# Editing a nanobody against a DUF397 domain-containing protein

The surface this nanobody covers on its target, a DUF397 domain-containing protein, centres on a helix mixing hydrophobic and polar side chains, bordered by a strand and loops bearing acidic residues. All structures here, and every gain or loss of binding, are computed rather than measured.

Target sequence: MADIPPNLDWVRAAPEDAEGPGPWIEIAFGEGDDGEAPVYIRETNDPDNVVTTNRRKWDAFVLGVQAGEFDHFVEGLEDAENSAP

Starting nanobody: QVQLQESGGGLVQSGGSLRLSCAASRNVSAYLFLGWYRQAPGNQRELVASILNSGTIYYVDSVKGRFTISRDIAENTVYLQMNSLNPEDTAVYYCKGVLFEGSALYSYWGKGTQVTVSS

Structure prediction before any mutation:
Amino acid sequence: MADIPPNLDWVRAAPEDAEGPGPWIEIAFGEGDDGEAPVYIRETNDPDNVVTTNRRKWDAFVLGVQAGEFDHFVEGLEDAENSAP
Amino acid sequence: QVQLQESGGGLVQSGGSLRLSCAASRNVSAYLFLGWYRQAPGNQRELVASILNSGTIYYVDSVKGRFTISRDIAENTVYLQMNSLNPEDTAVYYCKGVLFEGSALYSYWGKGTQVTVSS
């Protein structure tokens, strides 16, 4: 397993104005634009514990969210245009 | 707090073009995806196009080749360029995004923008 690149552009998958210590999910996309390109996932409370997957698997998860396959985990469906907790 | 706001709708003749904008209040890269949906009267809201946070883009078959989704991270905006419009494209177009807050997923919809294509 290759080491995690040191210069990843970690993006917090949360509103930037969300306050508090977290935990927050952060995602970084490695080099490449094909399905084998690495995708890195961590929590801000444990940032040294990085899960590595690839673009094909990550995109499949996101498409599942888009299709409503995870709606029981999604807040604010249907009526929310400004309903953050 | 988190808001998505559509603009760019209007009345256009068949064969015409419109460009829709979805302005996010903050960082568009934080969304797992941002997508355009539309709802014509009497129909269910349906996906039109989406851009995933990886950069991957998807279109439904009925708009492929006519519509182009794009993302401008510096402007925190997602666009839908709509060309070769026909009356069946008439609908309210909505922007939707989903992101994490903590370990939970949250969805946000814009208020919608009306697109009307006259024959």
């Amino acid at each position: 397993m290759a080491d995690i690149p040191p210069n990843l552009d970690w993006v917090r998958a949360a509103p930037e104005d969300a306050e508090g210590p977290g935990p927050w999910i952060e995602i970084a996309f490695g080099e490449g634009d094909d399905g084998e390109a690495p995708v890195y996932i961590r929590e801000t409370n444990d940032p040294d514990n990085v899960v590595t997957t690839n673009r094909r698997k990550w995109d499949a998860f996101v498409l599942g969210v888009q299709a409503g396959e995870f709606d029981h985990f999604v807040e604010g469906l249907e009526d929310a245009e400004n309903s953050a907790p | 707090q988190v808001q998505l706001q559509e603009s760019g709708g209007g009345l256009v003749q068949s064969g015409g073009s419109l460009r829709l904008s979805c302005a996010a209040s903050r960082n568009v890269s934080a969304y797992l995806f941002l997508g355009w949906y539309r709802q014509a009267p009497g129909n269910q809201r349906e996906l039109v196009a989406s851009i995933l946070n990886s950069g991957t883009i998807y279109y439904v078959d009925s708009v492929k080749g006519r519509f182009t989704i794009s993302r401008d991270i510096a402007e925190n905006t997602v666009y839908l360029q709509m060309n070769s419009l026909n009356p069946e494209d008439t609908a309210v177009y909505y922007c939707k995004g989903v992101l994490f807050e903590g370990s939970a997923l949250y969805s946000y919809w814009g208020k919608g923008t009306q697109v009307t294509v006259s024959s």

Numbering is sequential along each chain, and CDR1 to CDR3 are the nanobody's binding loops. Edited residues belong to the binder, and the partners they touch belong to the target. Each candidate is built from, and compared with, the running best.

## N53R and L99M

In CDR2, Asn53 touches target Phe29 and hydrogen-bonds to Trp58, while CDR3's Leu99 meets Pro15. What do arginine and methionine do here?

Prediction: Computed binding drops sharply, and no reliable pose emerges. Arginine's charge may suit this aromatic patch poorly, though either edit could be responsible. The starting design stays.

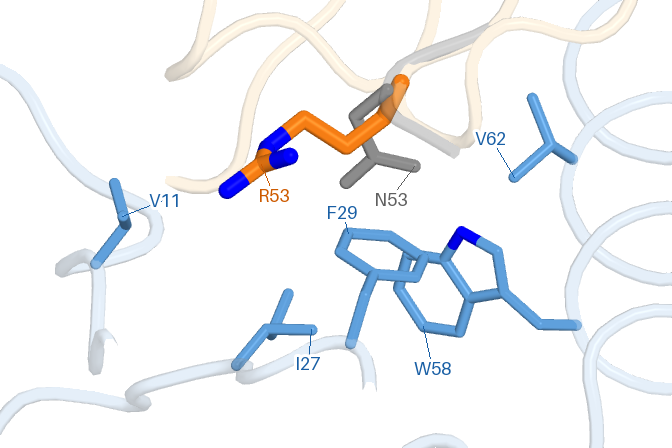
N53R near target Phe29 and Trp58, with the old side chain gray, the new one orange and target residues blue. Only one of the repeated predictions is pictured each time, with dashes for its possible hydrogen bonds; only those that persist from model to model count as bonds in the text.

## N53I and A104P

What if isoleucine replaces Asn53 against target Phe29 and Trp58, and proline replaces CDR3's Ala104, which has no lasting contact?

Prediction: This candidate is superior by the score and becomes the running best. In a shifted pose, Ile53 meets both rings without the hydrogen bond, Pro104 touches Glu75, and binder Arg26 gains a salt bridge to Glu16. Hydrophobic contact plausibly suits the rings, but proline may also contribute.

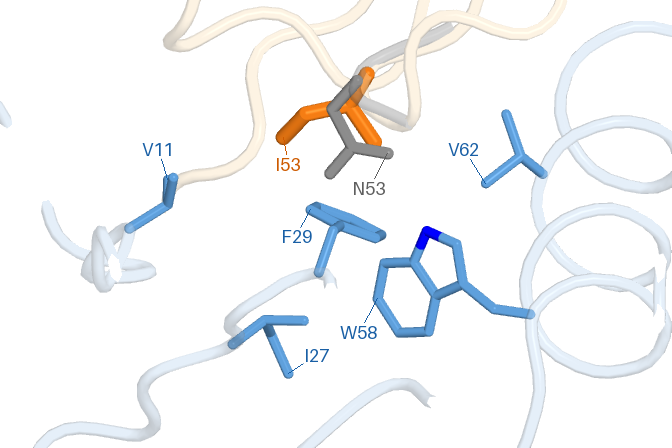
N53I near target Phe29 and Trp58.

## I53Q and S107F

Ile53 rests on target Phe29 and Trp58, and CDR3's Ser107 shares a backbone hydrogen bond with Glu75. How do glutamine and phenylalanine compare?

Prediction: Computed binding goes down, so neither is kept. The pose moves, Gln53 hydrogen-bonds to Trp58, and Phe107 touches Val74 but loses the backbone bond. That loss may outweigh the new contacts.

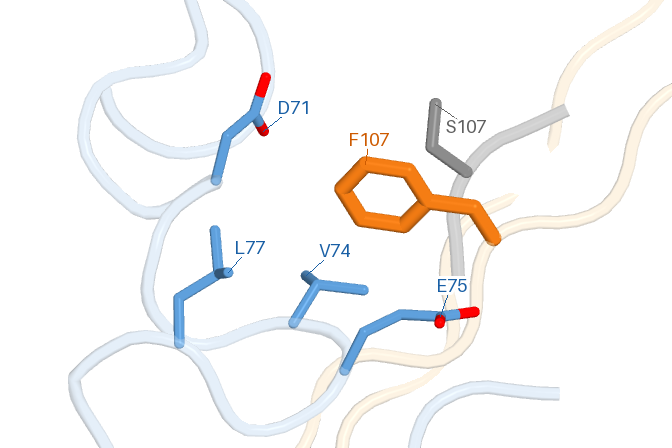
S107F beside target Val74 and Glu75.

## S29K, F33Y, Y58R and S107A

In CDR1, Ser29 grazes target Val11 and Phe33 covers Val62, Val65 and Gln66. CDR2's Tyr58 meets Leu63, and Ser107 bonds to Glu75's backbone. What follows from editing all four?

Prediction: Computed binding goes up, giving a new running best. Lys29 forms a salt bridge with Asp9, Tyr33 retains Val62 and Gln66, and Arg58 retains Leu63. Ala107 keeps the backbone bond and adds Leu77. The charge pair and extra packing are plausible contributors.

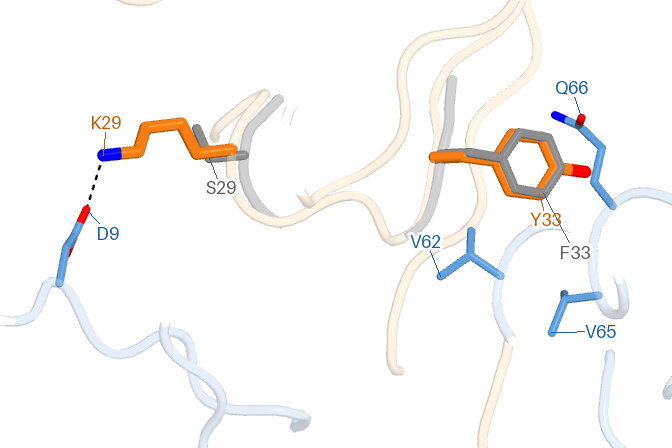
F33Y and S29K with target Asp9, Val62 and Gln66.

## S54Y, G55D and K96F

CDR2's Ser54 touches target Phe29 and hydrogen-bonds to Arg55 and Asp59. Binder Gly55 and CDR3's Lys96 brush Arg55 and Leu77, respectively. How do these replacements fare?

Prediction: The set is predicted to be strongly deleterious and is dropped. No dependable pose results; tyrosine may be too large for serine's site.

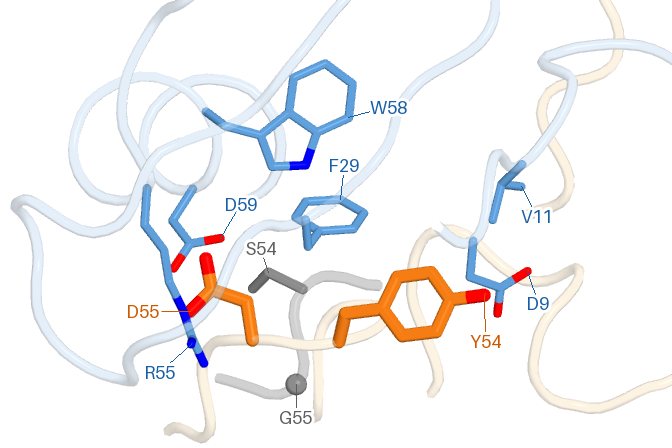
S54Y and G55D, overlaid on the earlier pose, near target Phe29, Arg55 and Asp59.

## Y33Q, L52R, F100N and P104Y

Tyr33 meets target Val62 and Gln66, and CDR2's Leu52 covers Asp59, Val62 and Leu63. In CDR3, Phe100 touches Ala13 and Ala14, and Pro104 now touches Phe73. What happens when all four change?

Prediction: Far inferior by the score, this candidate is set aside. Its placement is uncertain, possibly because three packing side chains become much more polar.

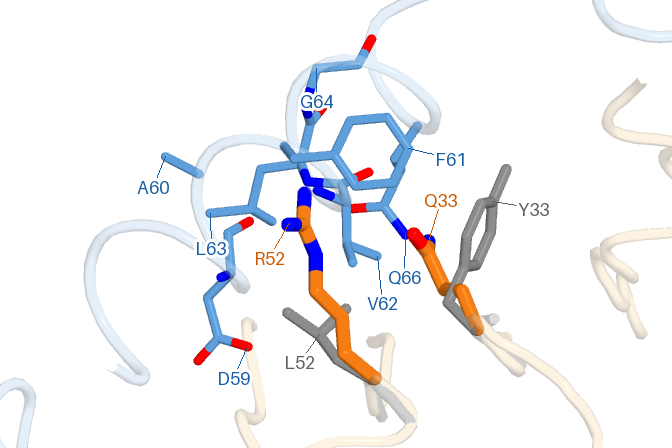
L52R and Y33Q, overlaid on the earlier pose, near target Val62, Leu63 and Gln66.

## R26A, L32Y, S54W and G55Y

In CDR1, Arg26 touches target Glu16, and Leu32 meets Val62 and Val65. Ser54 bonds to Arg55 and Asp59, and Gly55 skims Arg55. What do an alanine and three aromatics bring?

Prediction: Computed binding falls steeply, and the edits are discarded. The model finds no convincing pose, perhaps because the rings crowd the helix.

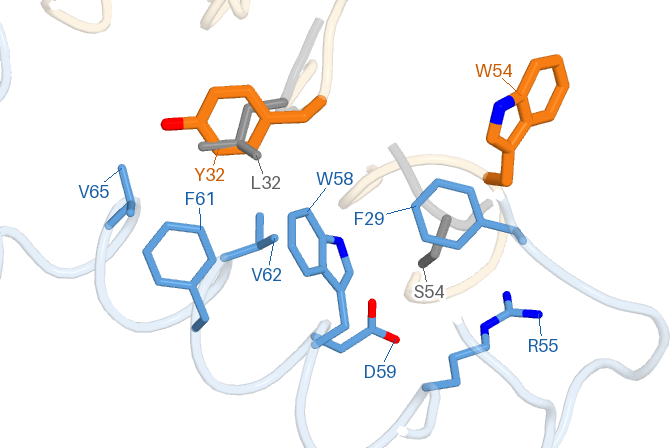
S54W and L32Y, overlaid on the earlier pose, near target Phe29, Asp59 and Val62.

## L32F and G55S

Leu32 lies against target Val62 and Val65, while Gly55 grazes Arg55. How do phenylalanine and serine serve instead?

Prediction: The pair is much inferior by the score and is not kept. No trustworthy pose explains why, though either site may lack room.

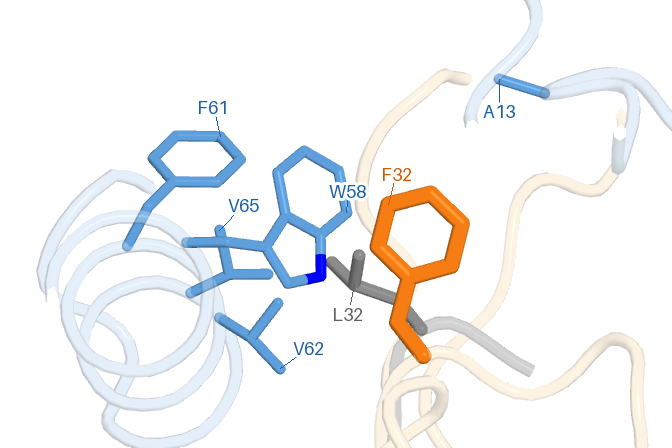
L32F near target Phe61, Val62 and Val65.

## L32I, L52D and R58N

On the target helix, Leu32 touches Val62 and Val65, Leu52 spans Asp59, Val62 and Leu63, and Arg58 meets Leu63. What comes of these edits?

Prediction: Computed binding goes far down, and the running best stands. The binder shifts: Ile32 moves to Ala13, Asn58 skims Gln66, and Asp52 hydrogen-bonds to Trp58 but sits near Asp59. Repulsion between the aspartates probably contributes.

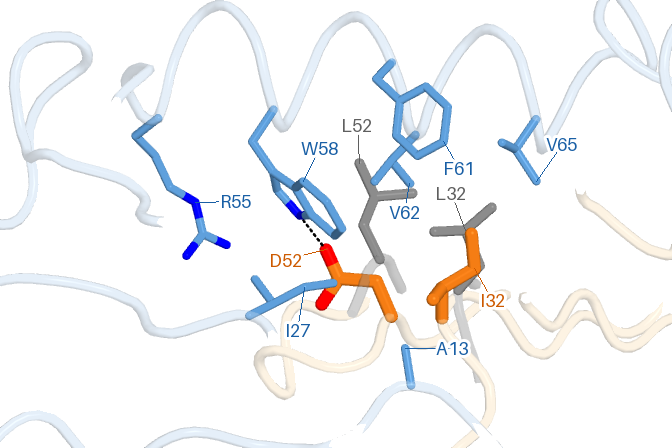
L52D and L32I with target Ala13, Trp58 and Val62.

## L32T and T56S

Leu32 contacts target Val62 and Val65, and CDR2's Thr56 hydrogen-bonds to Arg55 and Asp59. What if both shrink?

Prediction: The pair is predicted to be highly deleterious and is left behind. No pose is reliable, but both edits remove nonpolar surface that may help seat the binder.

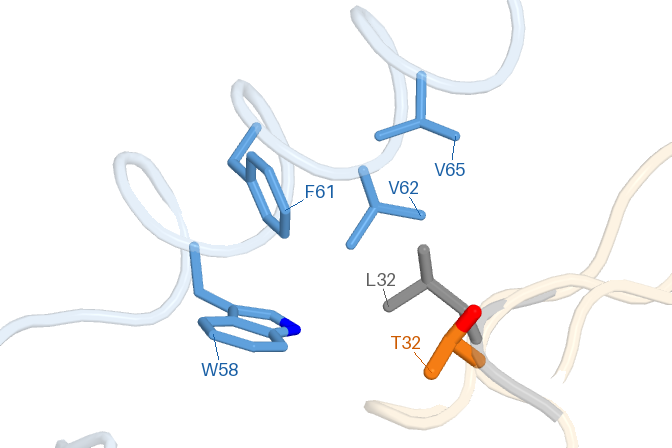
L32T, overlaid on the earlier pose, near target Val62 and Val65.

## Y33M, I53M, S54L and G55H

Tyr33 touches target Val62 and Gln66, while Ile53, Ser54 and Gly55 together cover Phe29, Arg55, Trp58 and Asp59. How does this combination do?

Prediction: It is far inferior by the score and is dropped. Its contacts are unresolved, though leucine's inability to replace serine's side-chain hydrogen bond may matter.

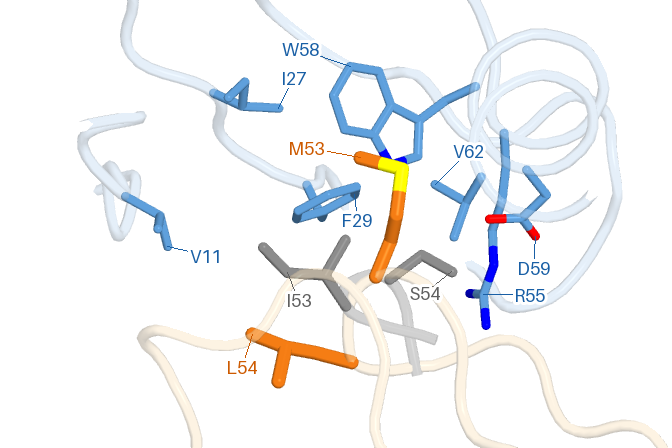
I53M and S54L, overlaid on the earlier pose, near target Phe29, Trp58 and Asp59.

## L32D, L52K and Y106F

Leu32 and Leu52 both meet target Val62, and CDR3's Tyr106 rests on Glu75 and Gly76. What follows from adding two charges and removing a hydroxyl?

Prediction: Computed binding plunges, and nothing carries forward. There is no credible pose; burying charges against the helix's hydrophobic face is probably costly.

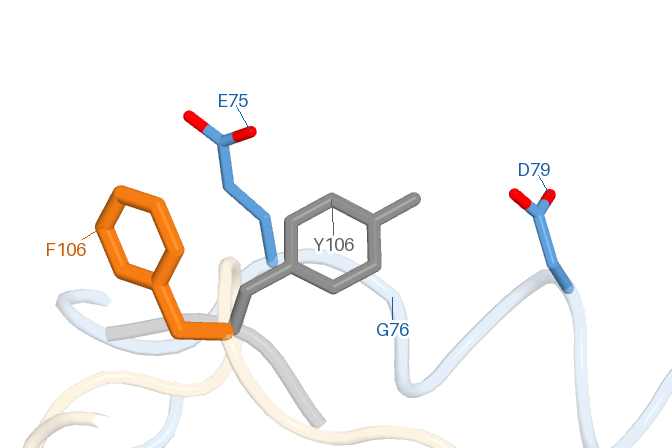
Y106F, overlaid on the earlier pose, near target Glu75 and Gly76.

## L32V, Y33W and S54A

Leu32 and Tyr33 share target Val62, and Ser54 hydrogen-bonds to Asp59. How do chemically related residues compare?

Prediction: They are markedly inferior by the score and are rejected. No settled pose emerges. Altered shape or the missing serine hydroxyl could be responsible.

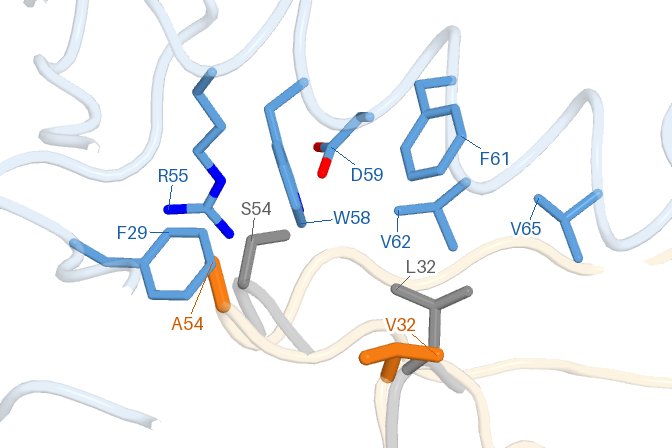
S54A and L32V, overlaid on the earlier pose, near target Asp59 and Val62.

## R26H and Y33Q

Arg26 touches target Glu16, and Tyr33 covers Val62 and Gln66. What do histidine and glutamine change?

Prediction: Computed binding goes down heavily, so both are discarded. In a shifted pose, His26 hydrogen-bonds to Glu16, Gln33 only brushes Gln66, and binder Ser50 loses its bond to Gln66. Removing the ring may loosen the hold on the helix.

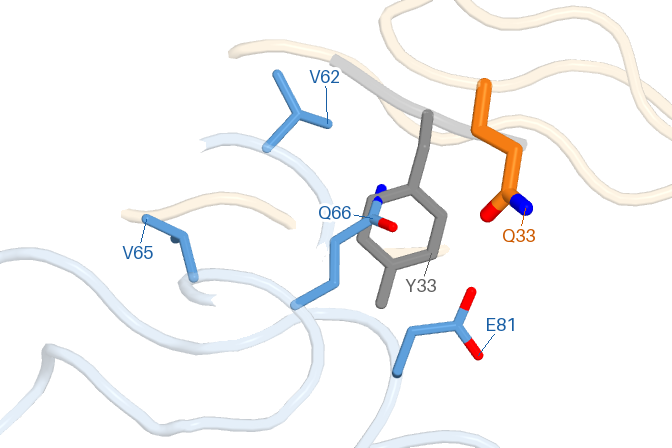
Y33Q near target Val62, Val65 and Gln66.

## Y31F, L34I and Y106G

CDR1's Tyr31 and Leu34 have no consistent target contact, while Tyr106 rests on Glu75 and Gly76. How do these replacements fare?

Prediction: The set is predicted to be beneficial and joins the running best. Phe31 and Ile34 still lack steady contacts, and Gly106 just grazes Val74 and Glu75. Binder Asn27 and Glu101 gain hydrogen bonds to Glu16, while some helix contacts lapse. Contacts at the edited sites do not explain the gain.

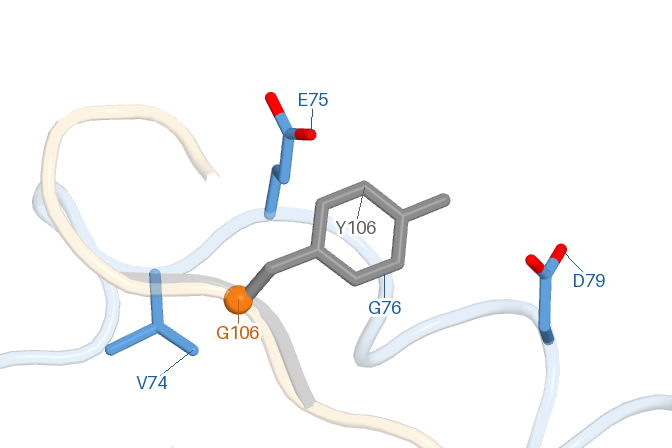
Y106G near target Val74, Glu75 and Gly76.

## R26P, E101A, L105K and A107D

Arg26 and CDR3's Glu101 contact target Glu16. Leu105 touches Val65 and Val74, and both it and Ala107 bond to Glu75's backbone. What results from editing all four?

Prediction: This candidate is far inferior by the score and is dropped. The pose shifts, with Pro26 skimming Glu16 and Ala101 meeting Ala13. Lys105 loses steady contact and Asp107 approaches Glu69, suggesting both lost packing and charge repulsion.

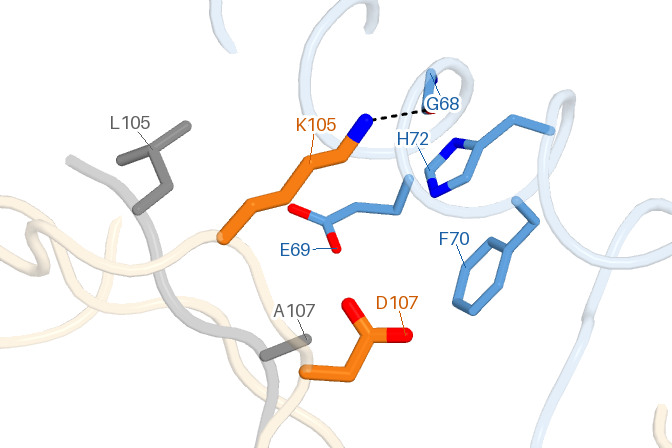
L105K and A107D near target Glu69 and His72, with the old binder overlaid on the new pose.

## S50N, G102K and A107K

CDR2's Ser50 hydrogen-bonds to target Gln66. CDR3's Gly102 brushes Glu75, and Ala107 bonds to Glu75's backbone and touches Leu77. What do asparagine and two lysines bring?

Prediction: Computed binding declines greatly, leaving the running best unchanged. Asn50 keeps its bond, Lys102 grazes Pro15, and Lys107 forms a salt bridge with Asp71. That bridge apparently cannot offset the lost bonds to target Glu75 and Glu16.

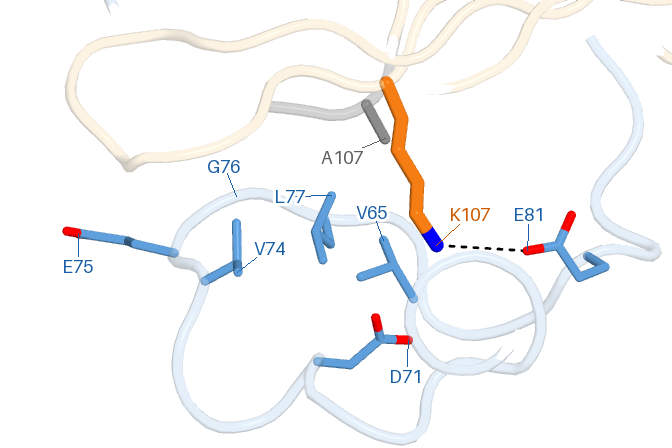
A107K near target Asp71, Glu75 and Leu77.

## Y33A, R58Y, E101Y and G106V

Tyr33 covers target Val62 and Gln66, Arg58 meets Leu63, Glu101 contacts Pro15 and Glu16, and Gly106 skims Val74 and Glu75. How does this set compare?

Prediction: It is predicted to be severely deleterious and is not adopted. The pose is uncertain; losing the ring at binder position 33 is one possible cause.

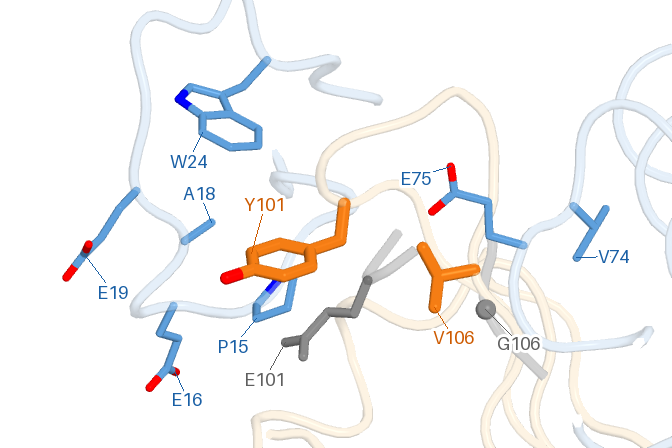
E101Y and G106V with target Pro15, Glu16, Val74 and Glu75.

## L52V, G55R, L105M and Y108T

Leu52 spans target Asp59, Val62 and Leu63, and Leu105 touches Val65 and Val74. Gly55 grazes Arg55, and CDR3's Tyr108 grazes Glu75. What do these edits do?

Prediction: Computed binding goes down sharply, and none is kept. No reliable pose appears. The new arginine might repel target Arg55, or the leucine replacements might fit poorly.

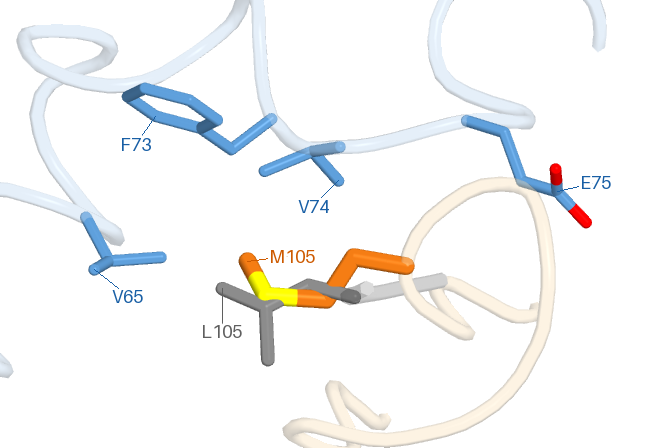
L105M, overlaid on the earlier pose, near target Val65 and Val74.

## The resulting design

The overall best carries S29K, Y31F, F33Y, L34I, N53I, Y58R, A104P, Y106G and S107A. It is far superior to the start by the score, and its interface is confidently predicted.

Final sequence: QVQLQESGGGLVQSGGSLRLSCAASRNVKAFLYIGWYRQAPGNQRELVASILISGTIRYVDSVKGRFTISRDIAENTVYLQMNSLNPEDTAVYYCKGVLFEGSPLGAYWGKGTQVTVSS

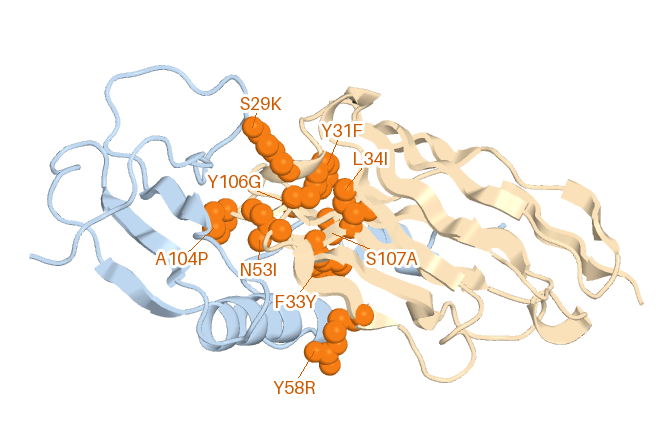
The whole final complex, with the target pale blue, the binder pale orange and side chains that differ from the start as orange spheres.

## What does this target want from a binder?

The predictions favor close packing along the target helix, with leucine at binder positions 32 and 52 and tyrosine or phenylalanine at 33. Binder Ile53 suits target Phe29 and Trp58, while the small, polar Ser54 and Thr56 hydrogen-bond to Asp59, with glycine between them. In CDR3, they favor Phe100 against Ala13 and Ala14, Leu105 against Val65 and Val74, and a small residue at 107 that preserves the backbone bond to Glu75. Binder Lys29 adds a salt bridge to Asp9.

Because edits always come in groups, these preferences are inferences. The predictions argue against charges at binder positions 32, 52 and 105, added bulk at 54 and 55, and large or charged side chains at 107.